# Mutations in a minibinder against an aromatic ring-cleaving dioxygenase

The target is an aromatic ring-cleaving dioxygenase from Acetobacteraceae, or possibly one domain of that protein.

Target sequence: MDSQTFTPRRIDEIASYHAHVYFCADTMPCALALRAALSARFAVRVGRVHTSAVGPHSASMFQVAFETSLFSLFVPWLMLNRNGLSILVHPNTLHPQQDHARDSLWMGTPLPLRTENLPQTQPHADEAGQPNTTPDPNITI

Starting 90-residue minibinder: GSEAEARELLDKATTVFAQRVYKKAQEKGGEELNDEALKELVEEAQNQEDIIELFKENGLGSVFDYYSFDELRKAFKRIFVSEDGEDDYL

A model of the two together, with the target as the first chain:
């Protein structure tokens, strides 16, 4: 190994983040409660609930896409409120396989991912998109 | 207040409905249904008489004090069906 030839990657590679909240039949009520709670508190883009494995995922889940500016509030809120569910948080860069694998964070028990089904590179990093939630101003986060 | 009650009832009704759809989807195998098949499953699960019975059995009949059947159907559909066809799993 070349000693100390390390050039840090730039933080501006990250265009946005995704969180994936995993569940099974028995924990689906917990996942839906979390989905409702986060939707009432954060301006994010909540994906549909997937009833089976899709893409790289090995369990049912829903996705939350969010802007980088929300990370320091939303991610800690998830840490406190995941209620035992496993959650994957990953950046969105030009490198989807790396985003889901070595550049990701897990809350709870990590699940297997089929990252080989993802492109190694893509022409544009995914943006968060328009929020589809309406935070309730009367709720304290 | 009535707004808090309405939101709580909607969340509970949504959960009960979603569990019904989840069970029906699992009965069709393990692979995710395409958008057309999922739309049909969601529509079939939303038979009005069956929904009324489901909610009464779960103590949720008062949800209809706050939401019309059409409003509930739209909210339920958005849980499982993409509004714009956008991939939401990567």
């Amino acid at each position: 190994m070349d000693s100390q030839t390390f050039t840090p990657r730039r933080i501006d590679e990250i265009a946005s983040y995704h969180a994936h909240v995993y569940f099974c039949a028995d924990t689906m009520p917990c996942a839906l409660a979390l989905r409702a709670a986060l939707s009432a508190r954060f301006a994010v883009r909540v994906g549909r609930v997937h009833t089976s494995a899709v893409g790289p995922h090995s369990a049912s889940m829903f996705q939350v896409a969010f802007e980088t500016s929300l990370f320091s509030l939303f991610v800690p809120w998830l840490m406190l409120n995941r209620n035992g569910l496993s959650i994957l948080v990953h950046p969105n860069t030009l490198h989807p396989q790396q985003d889901h694998a070595r550049d990701s964070l897990w809350m709870g028990t990590p699940l297997p991912l089929r990252t080989e089904n993802l492109p190694q590179t893509q022409p544009h990093a995914d943006e968060a998109g328009q929020p589809n939630t309406t935070p309730d101003p009367n709720i304290t986060i | 207040g009535s707004e808090a009650e309405a939101r709580e009832l909607l969340d509970k009704a949504t959960t009960v409905f979603a569990q019904r759809v989840y069970k029906k989807a699992q009965e069709k195998g393990g692979e995710e249904l395409n958008d057309e098949a999922l739309k049909e499953l969601v529509e079939e699960a939303q038979n009005q008489e069956d929904i009324i019975e489901l909610f009464k059995e779960n103590g949720l009949g008062s949800v209809f004090d706050y939401y019309s059947f059409d409003e509930l159907r739209k909210a339920f559909k958005r849980i499982f069906v993409s509004e714009d066809g956008e991939d939401d799993y990567l």

The site on the target spans a helical face around Met28, Pro29 and Leu32, a long loop stretch from Arg45 to Ser60, and strands bearing His18, His20 and Gln63. All structures and binding outcomes here are computational estimates, and none has been measured.

Each variant is built on the running best, initially the starting design, and compared with it. Mutations always refer to the binder.

## 1. E31A/F80K

Binder Glu31, in a loop, only grazes target Ser52, whereas Phe80, in helix 5, packs against target Met28, Val49 and Thr51. The variant ranks far worse, and no reliable binding pose emerges. Placing a charged lysine on a largely nonpolar patch is the likelier cause, although the two mutations are not separated.

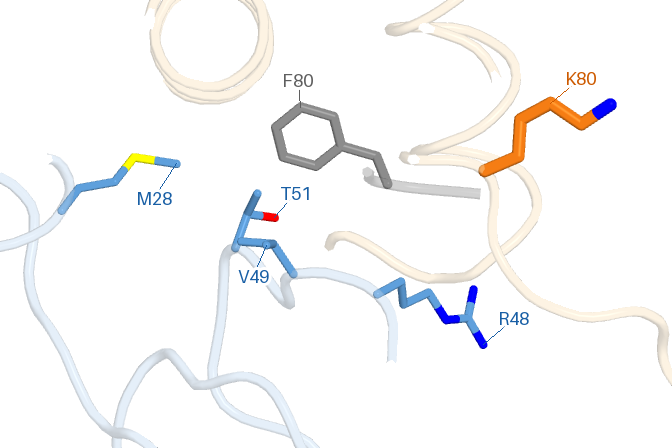
F80K overlaid on the earlier design's pose near target Met28, Arg48, Val49 and Thr51, with the old side chain gray, the new one orange and target residues blue. The close-ups each come from a single predicted structure, whose polar contacts are dashed; only those that persist from model to model count as bonds in the text.

## 2. T15A

Thr15, in binder helix 1, rests against target Pro29 and Leu32. With alanine here, predicted affinity is essentially unchanged, and the starting design remains the running best. Ala15 keeps only the Leu32 contact, but binder Gln19 now packs on target Pro29, and binder Tyr22 on target Cys24 and Ser60. These additions may compensate for the smaller side chain.

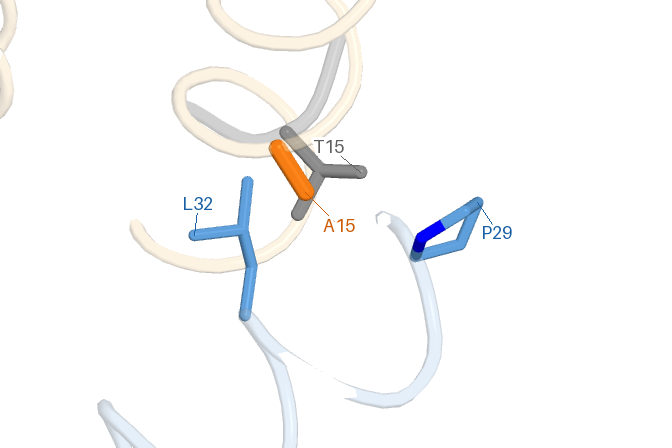
T15A beside target Pro29 and Leu32.

## 3. Y22K/D88A

Binder Tyr22, in helix 1, packs against target Phe23, Ala25, Met28 and Thr51 and hydrogen-bonds to Ser60. Asp88, in the binder's C-terminal tail, lies against target Gly47 and Arg48, forms a salt bridge with Arg48, and hydrogen-bonds to its backbone and to His50.

The variant is predicted to bind far worse and cannot be placed confidently on the target. It removes both an aromatic ring and a polar anchor, and either loss could be responsible.

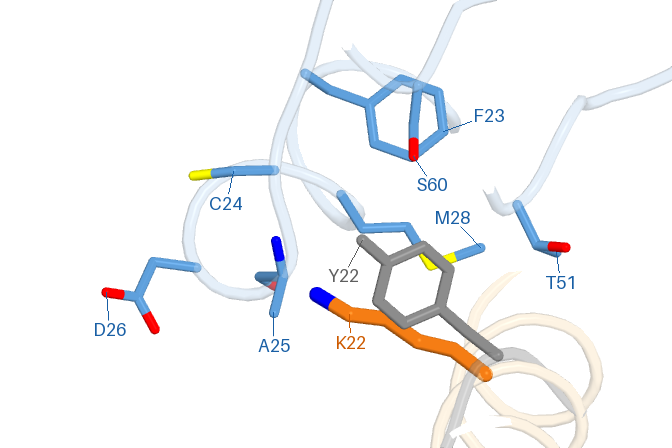
Y22K overlaid on the earlier design's pose, among target residues including Phe23, Ala25, Met28, Thr51 and Ser60.

## 4. Q48S/L90P

Binder Gln48 is a loop residue with no persistent target contact. Leu90, the C-terminal residue, hydrogen-bonds through its backbone to target His18 and His20. The modelled interface improves, and this variant becomes the running best.

Ser48 likewise makes no lasting contact, while Pro90 keeps the histidine bonds and adds a backbone hydrogen bond to target Gln63. Target Arg48 exchanges its salt bridge with binder Asp88 for one with Glu32, and binder Gln19 and Tyr22 gain packing on target Pro29 and Ser60, respectively. A better-seated terminus is a plausible explanation, but neither mutation is tested alone.

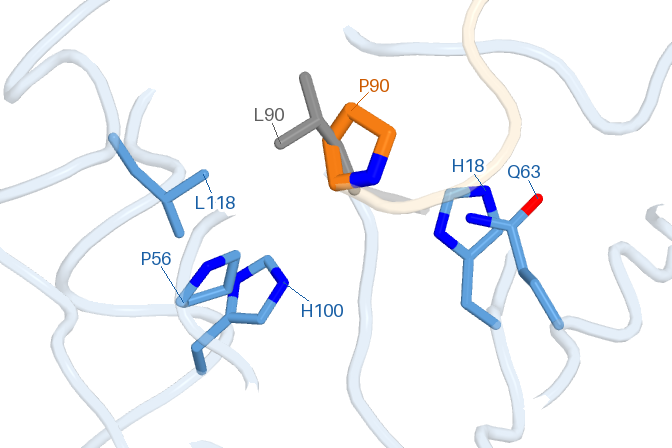
L90P with target His18, Pro56, Gln63, His100 and Leu118.

## 5. D11L

Asp11, in binder helix 1, has no stable contact with the target. Predicted affinity is higher with leucine, so D11L joins the running best.

Leu11 packs on target Ala33. A nonpolar side chain probably suits this methyl-bearing surface better than a carboxylate, extending the contact between the helices. Elsewhere, the backbone of binder Arg78 gains a hydrogen bond to target Arg35, and binder Gln19 loses its packing on target Pro29.

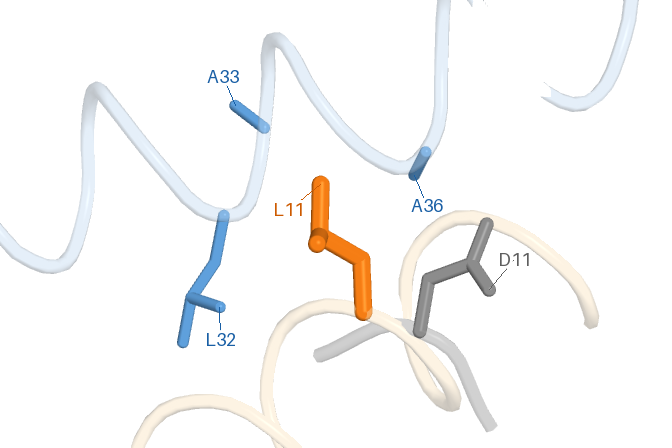
D11L next to target Leu32, Ala33 and Ala36.

## 6. R78E/V81I

Binder Arg78, in helix 5, accepts a backbone hydrogen bond from target Arg35, and the loop residue Val81 just brushes target Arg48. The variant is expected to be a stronger binder, and both mutations are carried forward.

Glu78 forms a salt bridge with target Arg35, while Ile81 remains marginal. Binder Ala18 also gains packing on target Met28, and binder Ala25 loses its packing on target Thr51. Replacing a like charge with an opposite one near Arg35 is the most evident explanation, though a contribution from V81I cannot be excluded.

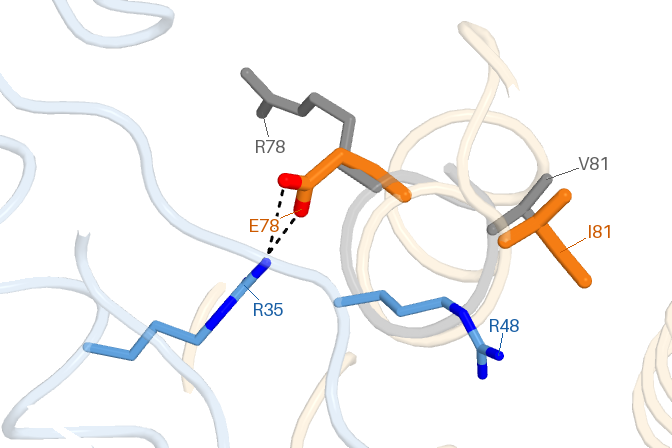
R78E and V81I with target Arg35 and Arg48.

## 7. T15A/P90Y

Binder Thr15 packs on target Pro29 and Leu32, and the Pro90 backbone bonds to target His18, His20 and Gln63. The modelled interface deteriorates sharply, and the variant is not kept.

Ala15 retains only Pro29. Tyr90 preserves the backbone bonds, adds one to target His90, and packs on target Leu118 and Pro119. Binder Gln19 gains contacts with target Ala25 and Met28, while Tyr89 loses its packing on target His50. The lost packing may outweigh the gains, but this variant alone cannot identify the responsible mutation.

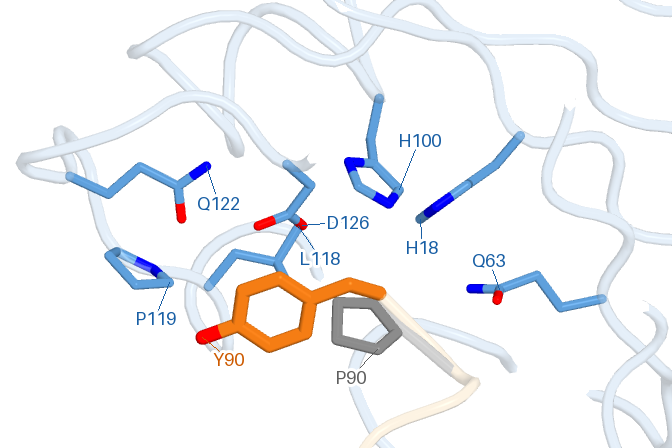
P90Y among target residues including His18, Gln63, Leu118 and Pro119.

## 8. G1S/E31D

Binder Gly1 has no lasting target contact, and Glu31 only skims target Ser52. The variant ranks about level with the running best and is not adopted. Neither Ser1 nor Asp31 engages the target steadily, which suggests that these conservative changes fall outside the working interface.

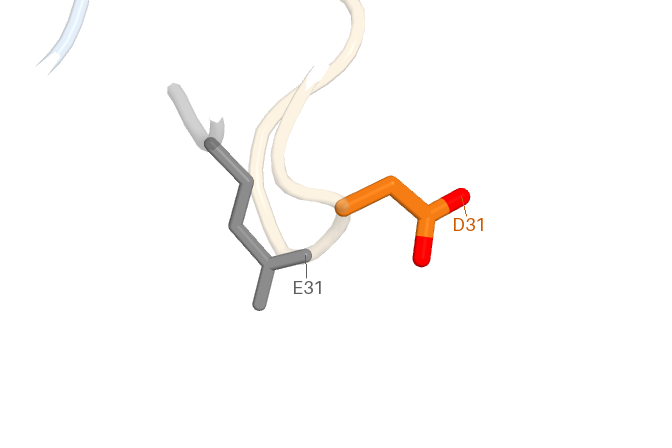
E31D with the old binder overlaid on the new pose and no target residue near enough to draw.

## 9. P90Y

Here only binder Pro90, whose backbone bonds to target His18, His20 and Gln63, is replaced. Predicted affinity holds steady, and proline is retained. Tyr90 again keeps those bonds, adds one to target His90 and packs on Leu118 and Pro119, without evident benefit. This tolerance points to T15A as the main liability in variant 7.

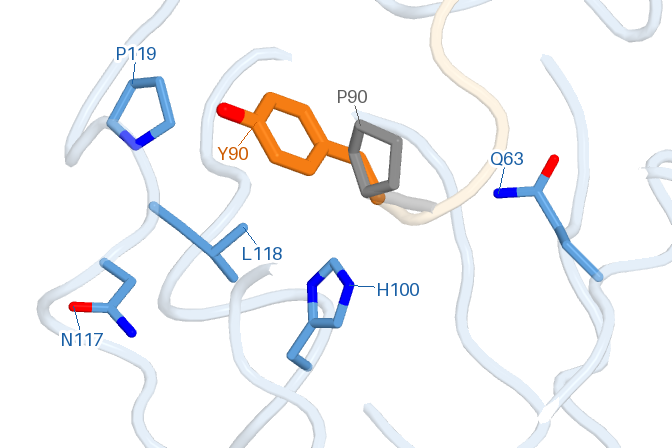
P90Y near target Gln63, His100, Asn117, Leu118 and Pro119.

## 10. G1S/P90Y

Both binder termini change: Gly1, which has no steady contact, and Pro90, held through its backbone by target His18, His20 and Gln63. The variant is predicted to bind about as well as the running best, which stands. Ser1 stays unengaged, while Tyr90 keeps the backbone bonds and packs on target Leu118. The main chain appears to matter more than the side chain at position 90.

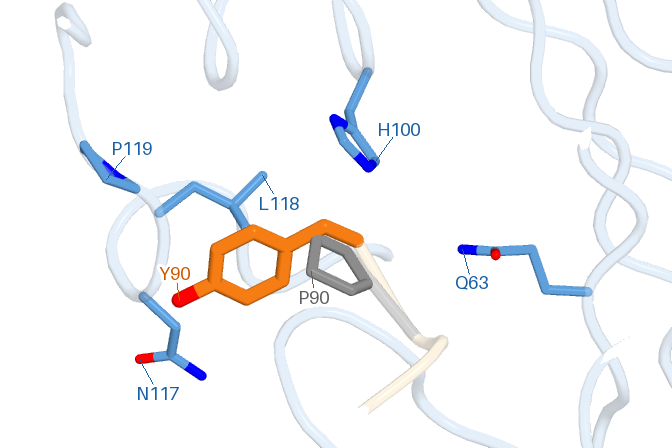
P90Y in the G1S/P90Y variant, near target Gln63, His100, Leu118 and Pro119.

## 11. T15A

Binder Thr15, still against target Pro29 and Leu32, is replaced alone, now in a design carrying the mutations from variants 4 to 6. Predicted affinity is much lower, so threonine stays.

Ala15 touches Pro29 but not Leu32. In variant 2, where the same mutation is neutral, it keeps Leu32 and neighboring residues add packing. Alanine may therefore be tolerated only when the surrounding interface can make up for its size.

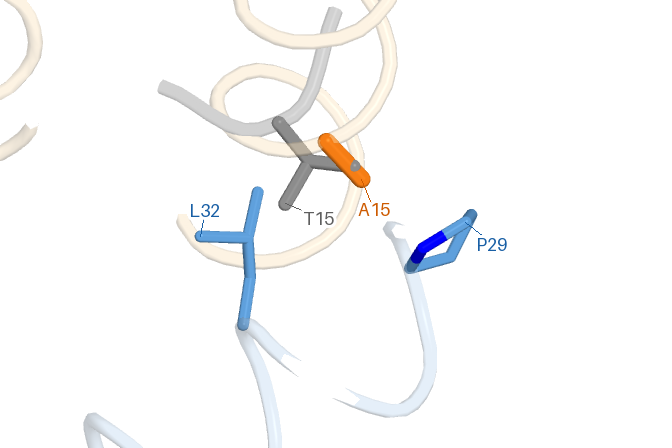
T15A alongside target Pro29 and Leu32.

## 12. T15A/K24R

Both mutations lie in binder helix 1, where Thr15 contacts target Pro29 and Leu32 and Lys24 has no regular partner on the target. This variant ranks far below the running best. Ala15 again loses Leu32, Arg24 finds no steady contact, and a new hydrogen bond from binder Gln19 to the backbone of target Ala25 brings no rescue. T15A alone is enough to account for the result.

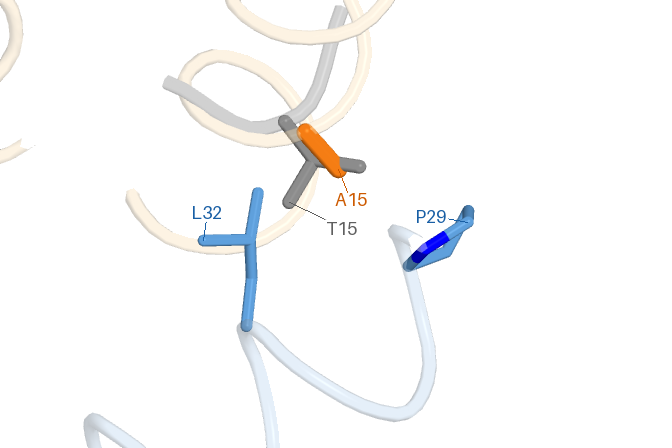
T15A in the T15A/K24R variant, with target Pro29 and Leu32.

## 13. Q19D/F80Y

Binder Gln19, in helix 1, lightly touches target Met28 and Pro29. Phe80 packs on target Met28, Val49 and Thr51 and, in the running best, also hydrogen-bonds through its backbone to target Arg48.

A much weaker binder is expected, and the prediction yields no dependable pose. Both mutations bring extra polarity close to Met28, a carboxylate in one case and a hydroxyl in the other. Either could be costly to bury.

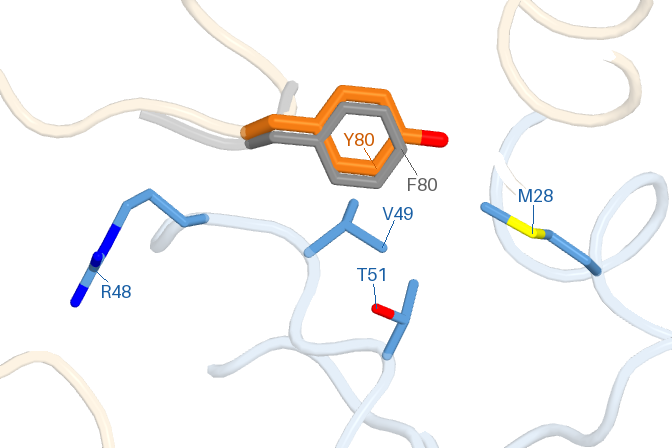
F80Y with target Met28, Arg48, Val49 and Thr51.

## 14. Y22K/F80R

Binder Tyr22 and Phe80 both pack on target Met28 and Thr51. Tyr22 also contacts target Phe23, Ala25 and Ser60, and Phe80 contacts Arg48 and Val49. Predicted affinity is far lower, with no well-defined pose. Flexible, positively charged side chains probably cannot replace the rings on this uncharged patch, although their separate effects are unknown.

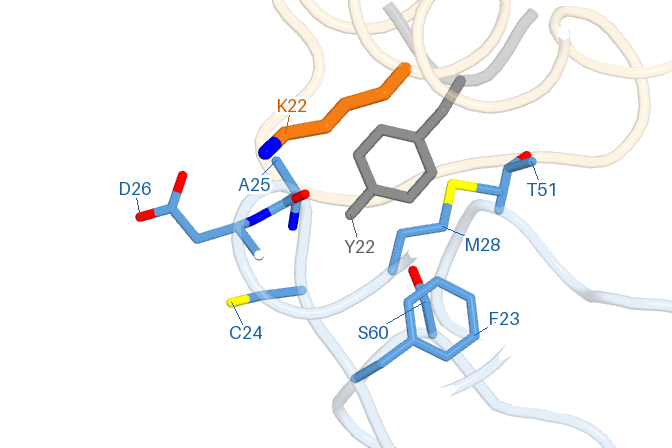
Y22K overlaid on the earlier design's pose, near target residues including Phe23, Met28, Thr51 and Ser60.

## 15. F80P/E86S

Binder Phe80 covers target Met28, Val49 and Thr51 and bonds through its backbone to Arg48. Glu86, in the tail, now only grazes target Arg45. The variant ranks far worse and gives no trustworthy complex. Proline removes the aromatic surface and may distort the end of helix 5, which seems a likelier cause than the change at the peripheral position 86.

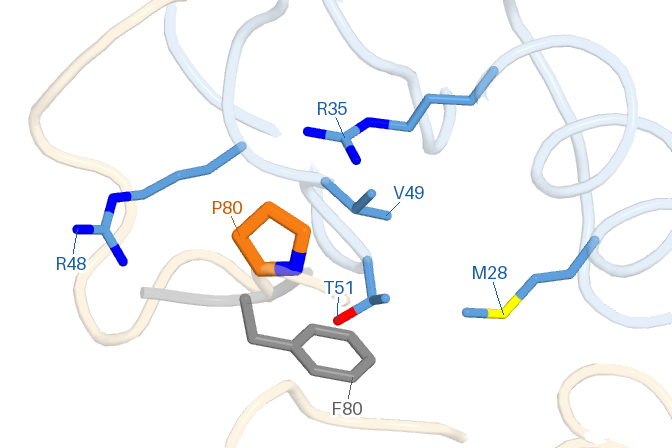
F80P with target Met28, Arg35, Arg48, Val49 and Thr51.

## 16. I79K/E86W

Ile79, in binder helix 5, packs on target Val49 and shares a backbone-to-backbone hydrogen bond with it. Binder Glu86 makes only slight contact with target Arg45. The variant is predicted to bind much worse, and its placement is uncertain. Lysine could in principle keep the backbone bond, but it brings positive charge to a nonpolar contact near target Arg35 and Arg48. The bulky Trp86 may also contribute.

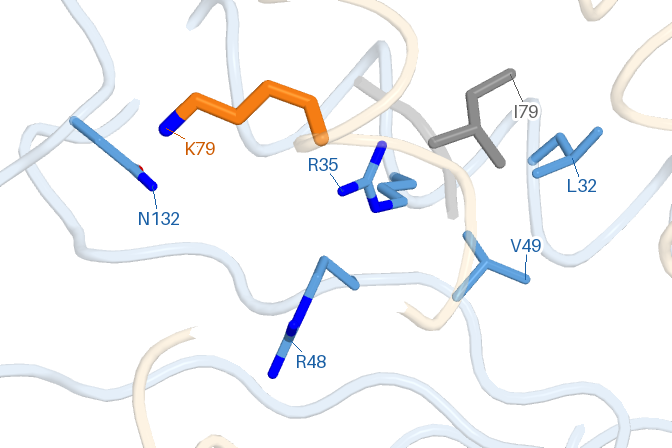
I79K among target residues including Leu32, Arg35, Arg48 and Val49.

## 17. P90Q

Binder Pro90 engages target His18, His20 and Gln63 through its backbone. Glutamine leaves the ranking effectively unchanged and is not carried forward. Gln90 preserves these bonds and packs on target Leu118. That proline, tyrosine and glutamine fare alike supports a mainly backbone role for this position.

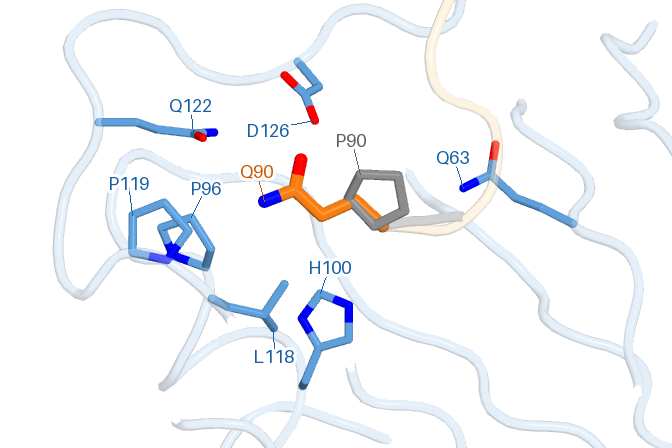
P90Q near target residues including Gln63, His100, Leu118 and Pro119.

## 18. A18E/F80Y

Binder Ala18, in helix 1, packs on target Met28, as does Phe80, which also contacts target Arg48, Val49 and Thr51. The modelled interface deteriorates severely, and the binder shifts on the target.

Glu18 forms a salt bridge with target Arg35, packs on Ala36 and hydrogen-bonds to Ser39. Tyr80 packs on target Arg35 and Val49 and pairs with the Val49 backbone, leaving Met28 and Thr51. Binder Leu11 moves from target Ala33 to Thr133, Thr15 loses target Pro29 and Leu32, and Tyr22 gains target Leu32 and Ala33. As in variant 13, added polarity or bulk near Met28 may disrupt the fit, but F80Y is not isolated in either case.

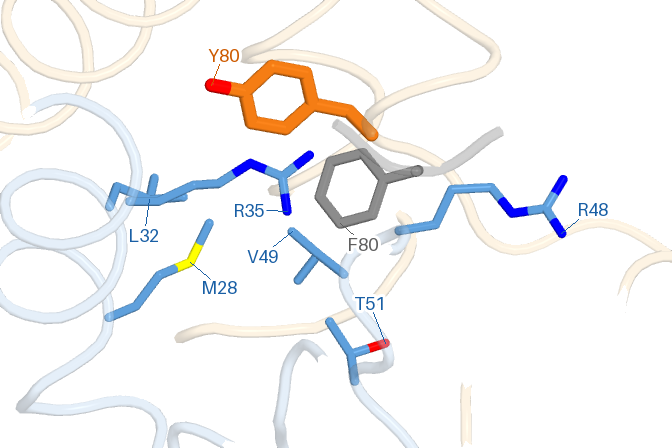
F80Y with target Met28, Leu32, Arg35, Arg48, Val49 and Thr51.

## 19. Y22V/E86Y

Binder Tyr22 packs on target Phe23, Ala25, Met28 and Thr51 and hydrogen-bonds to Ser60, while Glu86 is in glancing contact with target Arg45. Predicted affinity is lower, and the running best is unchanged.

Val22 reaches only Met28 and Thr51, and Tyr86 packs on Arg45. Binder Gln26 loses its hydrogen bond to the Thr51 backbone, and Phe80 loses its packing on Met28 and Thr51. New contacts from binder Arg7 to target Asp136, and from binder Ser82 and Asp88 to target Arg48, do not make up the difference. Valine may be too small to support the packing around Met28, although E86Y could share responsibility.

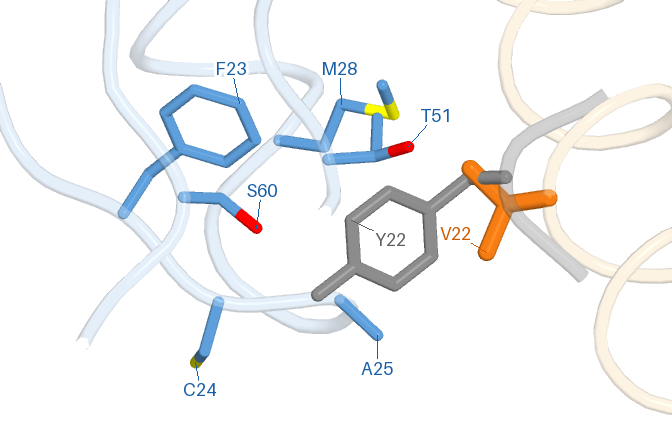
Y22V with target Phe23, Cys24, Ala25, Met28, Thr51 and Ser60.

## The best design and what the target favors

The best design overall is variant 6, which carries D11L/Q48S/R78E/V81I/L90P. It ranks far better than the starting design, and its interface is predicted with confidence.

Final sequence: GSEAEARELLLKATTVFAQRVYKKAQEKGGEELNDEALKELVEEAQNSEDIIELFKENGLGSVFDYYSFDELRKAFKEIFISEDGEDDYP

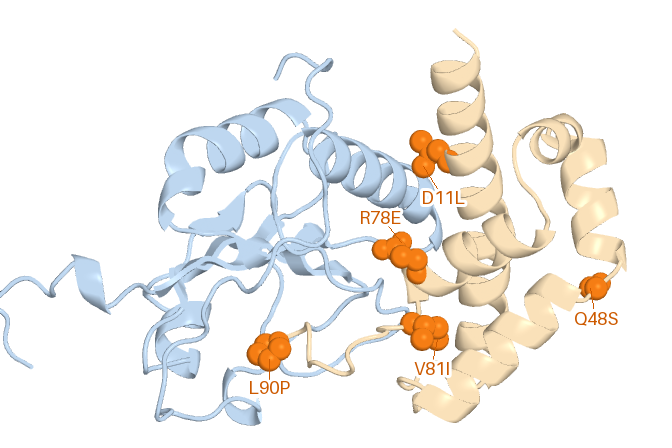
The whole final complex, with the target pale blue, the binder pale orange and side chains that differ from the start shown as orange spheres.

The predictions favor a largely nonpolar core, with binder Tyr22 and Phe80 over target Met28 and Thr51, and Ile79 against target Val49. Every variant altering one of these residues ranks worse, though each also carries a second mutation. Along binder helix 1, the favored residues are a hydrophobic Leu11 against target Ala33, a Thr15 large enough to reach both Pro29 and Leu32, and a small Ala18 beside Met28.

Around this core, the predictions favor acidic binder residues facing the target's arginines, Glu78 at Arg35 and Asp84 at Arg45. Binder Gln26, Gly30, Glu32, Asp88 and Tyr89 hold the target loop from Gly47 to His57 through hydrogen bonds and packing. Binder position 90 presents its backbone to target His18, His20 and Gln63, and proline, tyrosine and glutamine serve about equally.

The predictions argue against charged residues at binder positions 22, 79 and 80, added polarity near target Met28, and smaller side chains at binder positions 15 and 22. Extra contacts at the periphery bring no predicted gain when this central packing is lost.